# Nanobody mutations against a Rap1a immunity protein domain-containing protein

The target is a Rap1a immunity protein domain-containing protein from a Gammaproteobacteria bacterium.

Target sequence: MRRKGLLKWTLAALLISSAHSAKALNATRCVFLAKAYEFHLQDPATLSQSQAFDAAFFLGYVAGFVGAERSFTLPRESTLADWADIVGRFAKTHPELHDRSRAECVFKALTEAFQQA

Starting nanobody, numbered sequentially along the chain: EVQLVESGGGLVRAGGSLRLSCAASLRYLNFRFLVIGWFRQDPGKEREFVAAIDTLEGSTSYPDSVKGRFTISKDNARNAVYLQMNNLKPEDTAVYYCAVALTFTDRAEQYRYWGQGTQVTVSS

Modelled complex:
Amino acid sequence: MRRKGLLKWTLAALLISSAHSAKALNATRCVFLAKAYEFHLQDPATLSQSQAFDAAFFLGYVAGFVGAERSFTLPRESTLADWADIVGRFAKTHPELHDRSRAECVFKALTEAFQQA
Amino acid sequence: EVQLVESGGGLVRAGGSLRLSCAASLRYLNFRFLVIGWFRQDPGKEREFVAAIDTLEGSTSYPDSVKGRFTISKDNARNAVYLQMNNLKPEDTAVYYCAVALTFTDRAEQYRYWGQGTQVTVSS
Repeated sequence: MRRKGLLKWTLAALLISSAHSAKALNATRCVFLAKAYEFHLQDPATLSQSQAFDAAFFLGYVAGFVGAERSFTLPRESTLADWADIVGRFAKTHPELHDRSRAECVFKALTEAFQQA
Repeated sequence: EVQLVESGGGLVRAGGSLRLSCAASLRYLNFRFLVIGWFRQDPGKEREFVAAIDTLEGSTSYPDSVKGRFTISKDNARNAVYLQMNNLKPEDTAVYYCAVALTFTDRAEQYRYWGQGTQVTVSS
């Protein structure tokens, strides 16, 4: 392992992590779900590159959350589009939760919609 | 699965009122997360959007043709949605369908489940 390359990569990772942490702090909250869902609903041709990224990230986040979450099994008939609509509408209609983690809101929305124990 | 049962259709004179009901029976989804829409269809025409309600927040939508005369409402305890139709006109004559979506929309192609339809006839 090359030590000089590791130091450069560590510094670059810290800088990327800091920029990611600033965006991730905004994106780690429930309010992100509401905003990204609104972009997801729009005609892709009207979105900026940043908005399109947020809409895609939102879908990937919901899909990844469902794939990793072991406390529930969603109905076979349900789709990522259904989960995204449930999560996005839940976040949009619960501004009191906007400062909570996005993971908490995804879990709450899906369990309430599908009545999970 | 989802079952939609419509009722309340019939014959009424112009200027009269009818109340349509849509009872939703869902196996997998909490009723409060549904979007319930009403559509109507004349023979030989495409379905026309009439009203929608987002049962989660209670938001409603109507086209100009019925705004002010029709009111959509929900009863989450009964898993039901109602369409109050006032000041009915002969052009309101149609088969009325309730339908379910998971996004708040006036576009028929975004509704996944449909009721059987109930006839509303408004005589002049």

All structures and binding effects described here come from computational prediction, not laboratory measurement.

## Y28G + R112I

Predicted affinity for the Y28G + R112I variant falls sharply. In the starting design, the first parent, binder Y28 in CDR1 rests against target loop residues P75 and E77, while binder R112 in CDR3 forms a salt bridge with target D82. Glycine removes the ring and isoleucine removes the charge. The variant has no reliable pose, and either loss could be responsible.

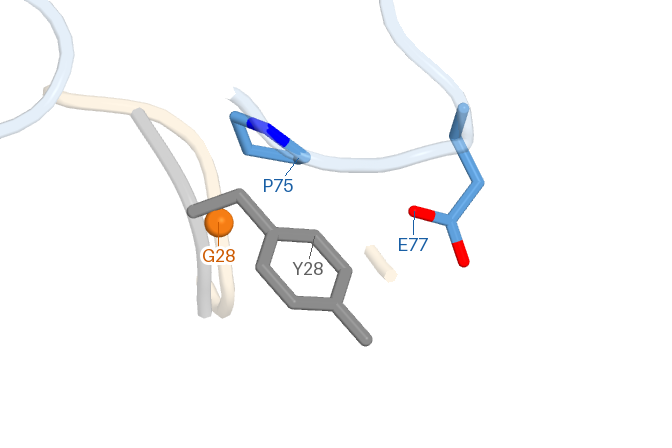
Y28G laid onto the parent's pose near target P75 and E77, with the old side chain gray, the new one orange and target residues blue. These views use one predicted model apiece and draw its polar contacts as dashes; some don't hold up in repeat predictions, and the text doesn't count them.

## Y28N + L56I

Bearing Y28N + L56I, the binder is predicted to bind much less strongly. Asparagine offers a small polar group where the tyrosine ring meets target P75 and E77. In CDR2, binder L56 lies against target R89, and isoleucine moves its branch closer to the backbone. Both could disturb packing, but the model cannot place the variant confidently.

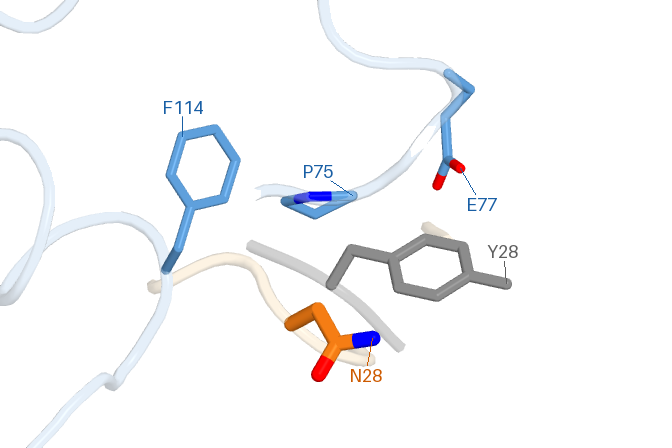
Y28N near target P75, E77 and F114.

## E57A + F104P

The E57A + F104P variant, built from the starting design, is the stronger binder in the prediction. In CDR2, binder E57 sits against target T93, which alanine only grazes. In CDR3, binder F104 has no consistent target contact, and proline just reaches target R89.

These contacts do not explain the gain. Removing a negative charge may suit a fairly acidic site, or proline may stiffen CDR3, but neither mutation is tested alone. Both carry forward in the new parent.

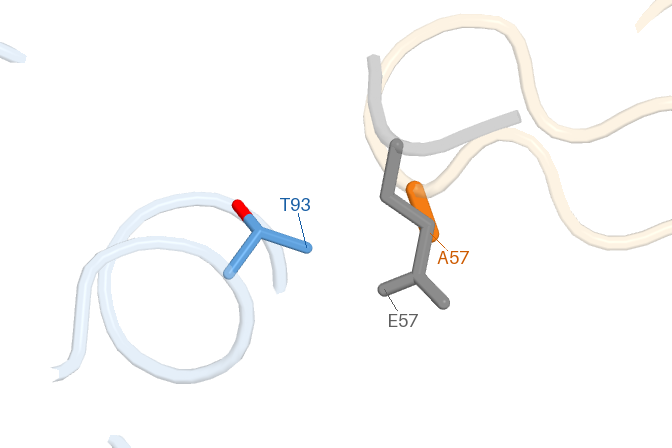
E57A beside target T93.

## Y28L + L102D

Swapping in Y28L + L102D is expected to leave a far weaker binder, and no dependable pose emerges. Leucine replaces the binder ring that contacts target P75. In the parent's CDR3, L102 lies against target D82 and hydrogen-bonds through its backbone to target R89. Aspartate there would put a negative charge beside D82, so repulsion plausibly adds to any cost of losing the ring.

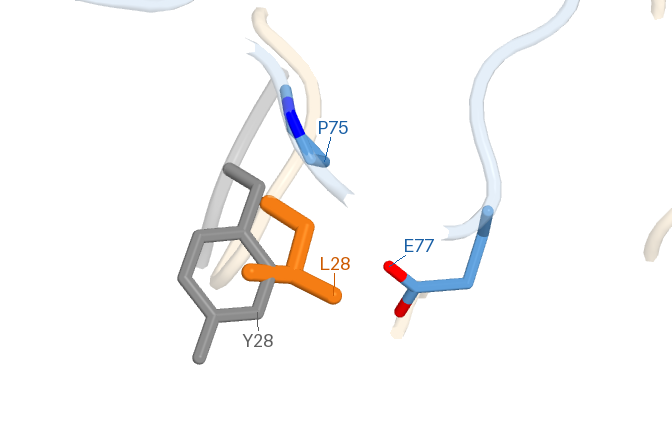
Y28L laid onto the parent's pose near target P75 and E77.

## L29F + T103V

Predicted affinity drops steeply with L29F + T103V. Binder residue 29 in CDR1 contacts target F114 as either leucine or phenylalanine. Binder T103 in CDR3 lightly brushes target Y37, L41, D85 and R89, whereas valine settles against D85. The contacts give no clear reason for the drop, though the larger ring at 29 may fit poorly.

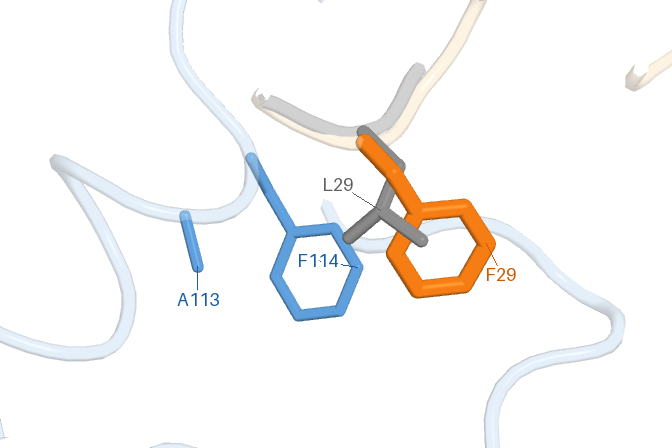
L29F near target A113 and F114.

## Y28I + L34P

With Y28I + L34P, modelled binding is much weaker and the pose is uncertain. Isoleucine replaces the flat ring against target P75 with a branched aliphatic group. Binder L34 in CDR1 makes only glancing contact with target R89, but proline restricts the backbone and removes its amide hydrogen. That could distort the loop beyond this one position.

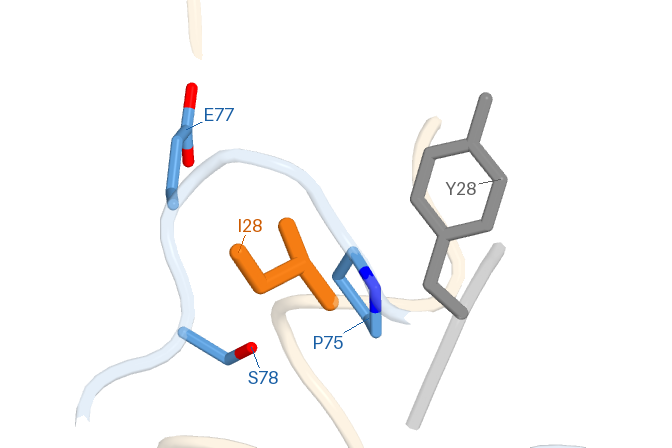
Y28I near target P75, E77 and S78.

## T103S

The T103S variant is predicted to be about as strong a binder as the parent. Serine keeps the hydroxyl, drops the methyl group and contacts target D85, in place of threonine's faint contacts with target Y37, L41, D85 and R89. The methyl group appears dispensable, and reaching D85 brings no evident gain. The parent keeps T103.

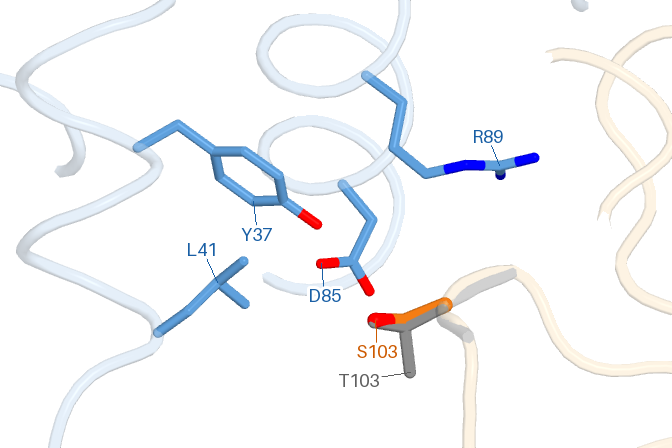
T103S among target Y37, L41, D85 and R89.

## V35Y + R112Y

Introducing V35Y + R112Y is expected to weaken binding greatly. Binder V35 in CDR1 only skims target R89, and a much larger tyrosine may be hard to accommodate. Tyrosine at binder position 112 cannot keep the salt bridge to target D82. With no trustworthy pose, crowding and charge loss cannot be told apart.

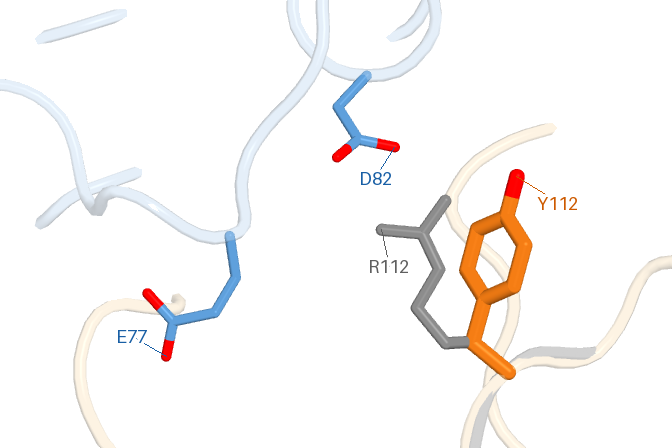
R112Y laid onto the parent's pose near target E77 and D82.

## R112W

Predicted affinity for the R112W variant goes down. Tryptophan still lies against target D82, but the arginine's salt bridge is gone. This single mutation suggests that contact alone cannot replace a positive charge facing the carboxylate. It fits the losses with isoleucine and tyrosine here, although both came with another mutation. The parent keeps R112.

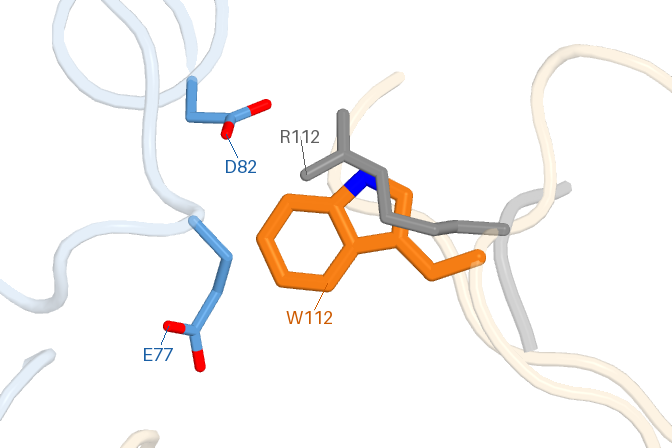
R112W near target E77 and D82.

## N30M

Bearing N30M, the binder holds the target with about the same predicted strength. Binder N30 in CDR1 hydrogen-bonds to the backbone of target E112 and contacts target A113 and Q115. Methionine gives up that bond, keeps those contacts and extends to target Q116.

A backbone-to-backbone hydrogen bond with A113 survives the swap. The bond to E112 therefore seems either minor or offset by the added contact. N30M is not carried forward.

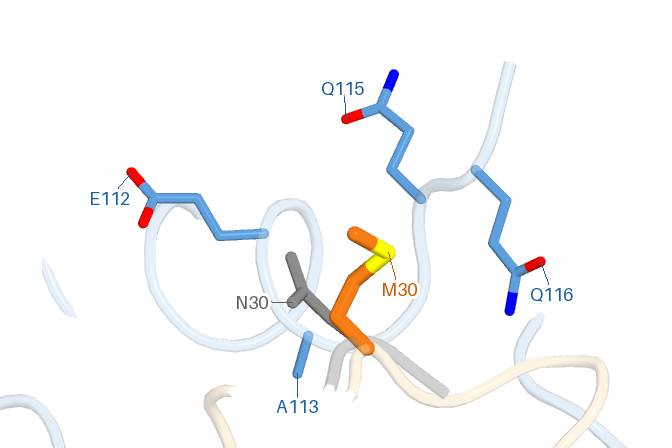
N30M near target E112, A113, Q115 and Q116.

## L29G + A57F

The L29G + A57F variant is a far weaker binder than the parent in the prediction, with no well-defined pose. Glycine removes the binder's hydrophobic contact with target F114 and may loosen CDR1. Phenylalanine adds a bulky ring where binder A57 only just meets target T93. A gap at one position or crowding at the other could explain the loss.

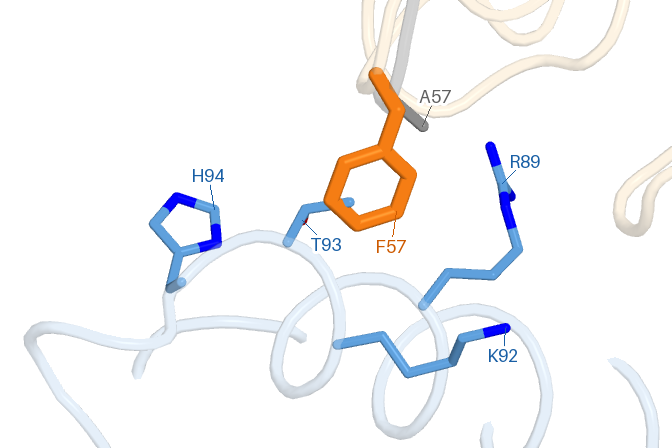
A57F laid onto the parent's pose near target R89, K92, T93 and H94.

## Y28V + F33Y

Swapping in Y28V + F33Y gives a weaker predicted binder. Valine keeps binder position 28 against target P75, adds contact with target F114 and makes a backbone hydrogen bond to target Q115. In CDR1, binder F33 nestles among target I86, F90, E112 and A113, with its backbone bonded to target R89. Tyrosine retains all of this and adds a hydrogen bond to E112.

The added contacts thus come with no benefit overall. The hydroxyl may be costly to bury in largely hydrophobic surroundings, or valine may be a poor substitute for the ring at 28.

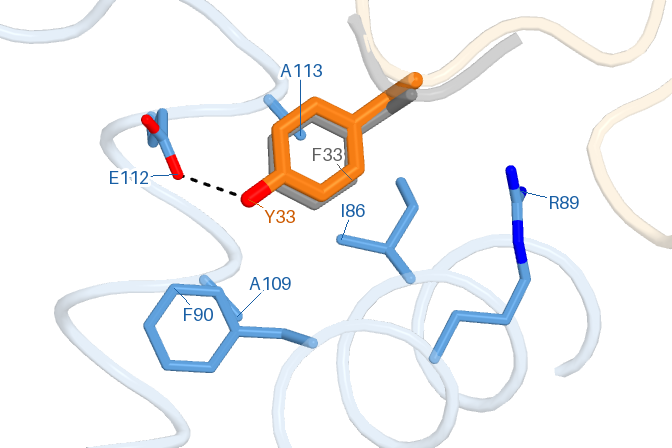
F33Y among target I86, R89, F90, A109, E112 and A113.

## T103P

Predicted affinity for the T103P variant goes up. Proline rests against target D85, replacing threonine's light contacts with target Y37, L41, D85 and R89. Elsewhere, binder L102 gains contact with D85 and binder Y28 with target F114.

Serine and valine also reach D85 without their variants improving, so that contact is unlikely to be the whole reason. More plausibly, proline beside binder P104 holds CDR3 in a shape that suits the target helix. T103P joins the parent.

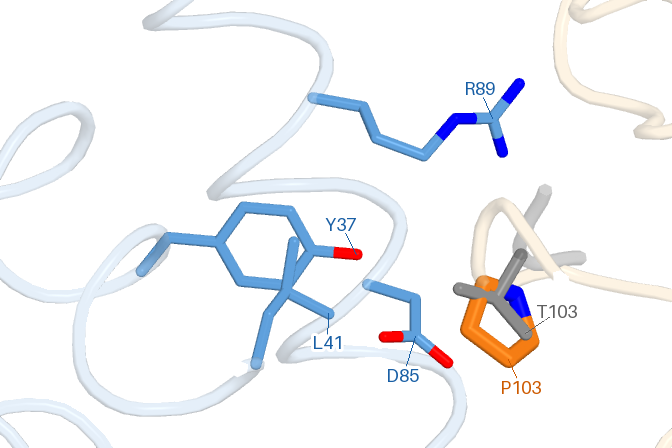
T103P among target Y37, L41, D85 and R89.

## A101S

With A101S, computed binding strength is essentially unchanged. Neither alanine nor serine at this CDR3 position makes a lasting target contact, so the hydroxyl has no evident partner across the interface. Binder L29 loses contact with target A113 at no apparent cost. The parent keeps A101.

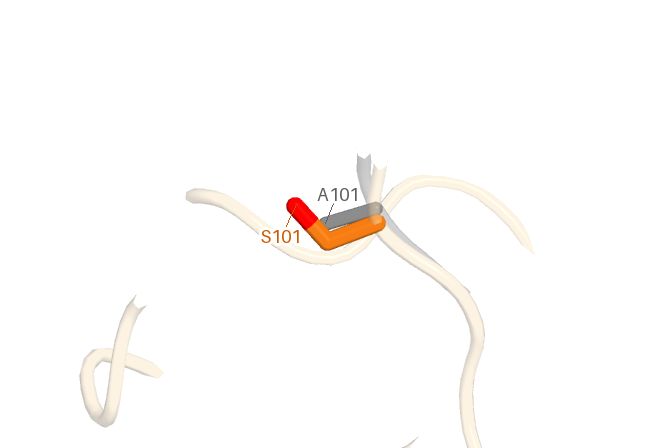
A101S, with no target residue close enough to be drawn.

## R27A + Y28L

The R27A + Y28L variant is predicted to be a weaker binder than the parent. Binder R27 in CDR1 only brushes target A117, and alanine makes no regular contact. Binder Y28 spans target P75, E77 and F114, while leucine retains only P75. The reduced coverage is a likely cause and agrees with the other losses at position 28, though R27A may contribute.

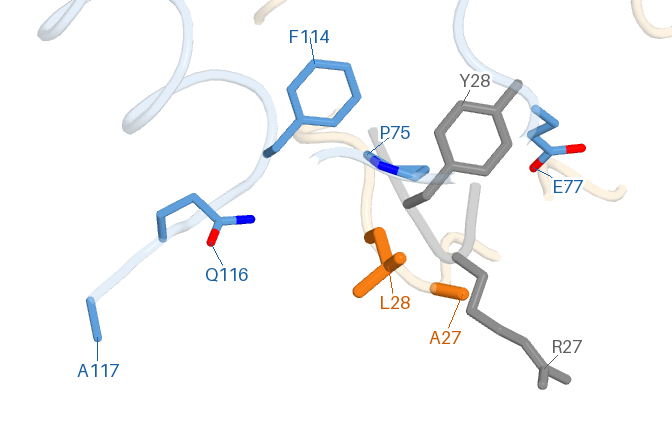
R27A + Y28L near target P75, E77, F114, Q116 and A117.

## N30Q + T55V

Swapping in N30Q + T55V is expected to make a stronger binder. Glutamine loses asparagine's hydrogen bond to the backbone of target E112, keeps the backbone bond and contact with target A113, and reaches target Q115. In CDR2, binder T55 grazes target R89, while valine has no stable target contact. Binder L34 gains a backbone hydrogen bond to R89.

Methionine at 30 also reaches Q115 without a gain, so length alone is an unlikely explanation. The pair may help the loops settle around R89, but neither mutation can be credited separately. Both are carried forward.

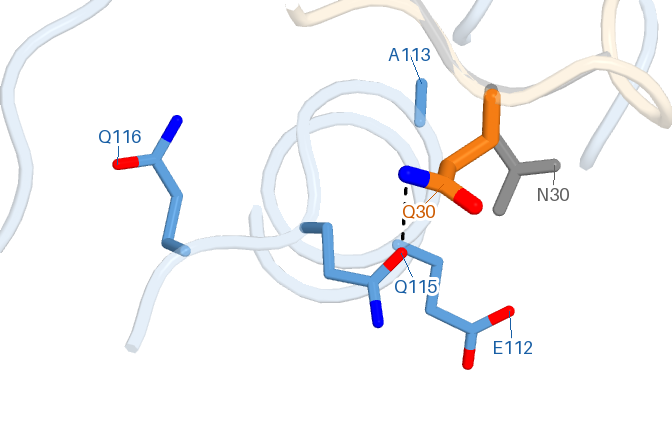
N30Q near target E112, A113, Q115 and Q116.

## R32N + F33N

Predicted affinity falls drastically with R32N + F33N, and the model finds no convincing pose. Binder R32 in CDR1 forms a salt bridge with target E112, while binder F33 sits among target I86, F90, E112 and A113. Small, neutral asparagines supply neither the charge nor the hydrophobic bulk, which probably removes a central anchor. The parent stays as it is.

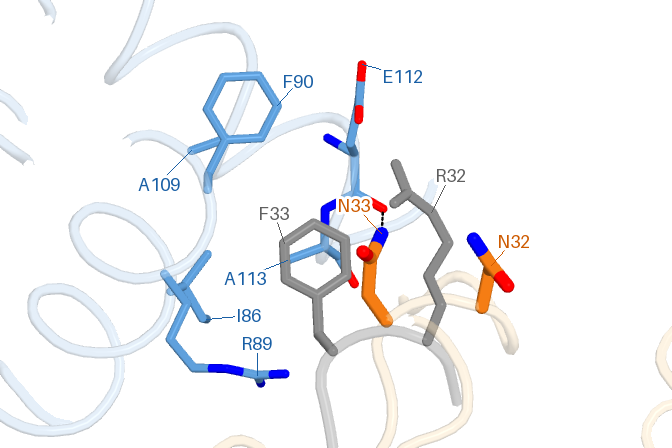
R32N + F33N near target I86, R89, F90, A109, E112 and A113.

## The best design

The best design carries N30Q + T55V + E57A + T103P + F104P. It is predicted to bind far better than the starting nanobody, and its modelled interface is confident.

Final sequence: EVQLVESGGGLVRAGGSLRLSCAASLRYLQFRFLVIGWFRQDPGKEREFVAAIDVLAGSTSYPDSVKGRFTISKDNARNAVYLQMNNLKPEDTAVYYCAVALPPTDRAEQYRYWGQGTQVTVSS

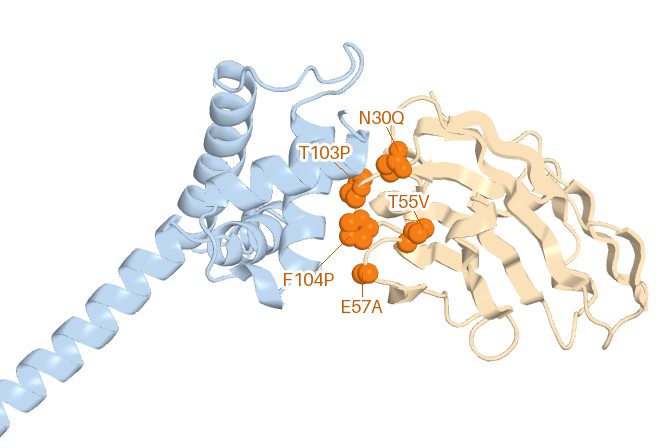
The whole final complex, with the target pale blue, the binder pale orange and side chains that differ from the start as orange spheres.

## What the predictions favor

On this mostly helical site, the predictions favor hydrophobic contacts flanked by complementary charges. Binder F33 supplies a ring against target I86, F90 and A113, binder L29 meets target A113 and F114, and binder Y28 covers target P75 and E77. Every variant replacing one of these residues fares worse, although each also carries another mutation.

Positive side chains suit binder position 112, facing target D82, and position 32, facing target E112. The evidence is most direct for binder R112. Target R89 is a hub, pairing with binder D54, lying against binder L56 and hydrogen-bonding to the backbones of binder F33, L34 and L102.

In CDR3, the predictions favor leucine at 102 against target D82, D85 and I86, followed by prolines at 103 and 104 against target D85 and L41, respectively. Only the proline at 103 shows its benefit in isolation. Binder position 30 tolerates several side chains while its backbone bonds to target A113, and the best design has valine at 55 and alanine at 57.

The changes to avoid are neutralizing the salt-bridging arginines and shrinking the CDR1 hydrophobic residues. On evidence from paired mutations, an acid at binder position 102, proline at 34 and large rings at 29, 35 or 57 also look risky. An extra contact or hydrogen bond does not by itself mean stronger predicted binding.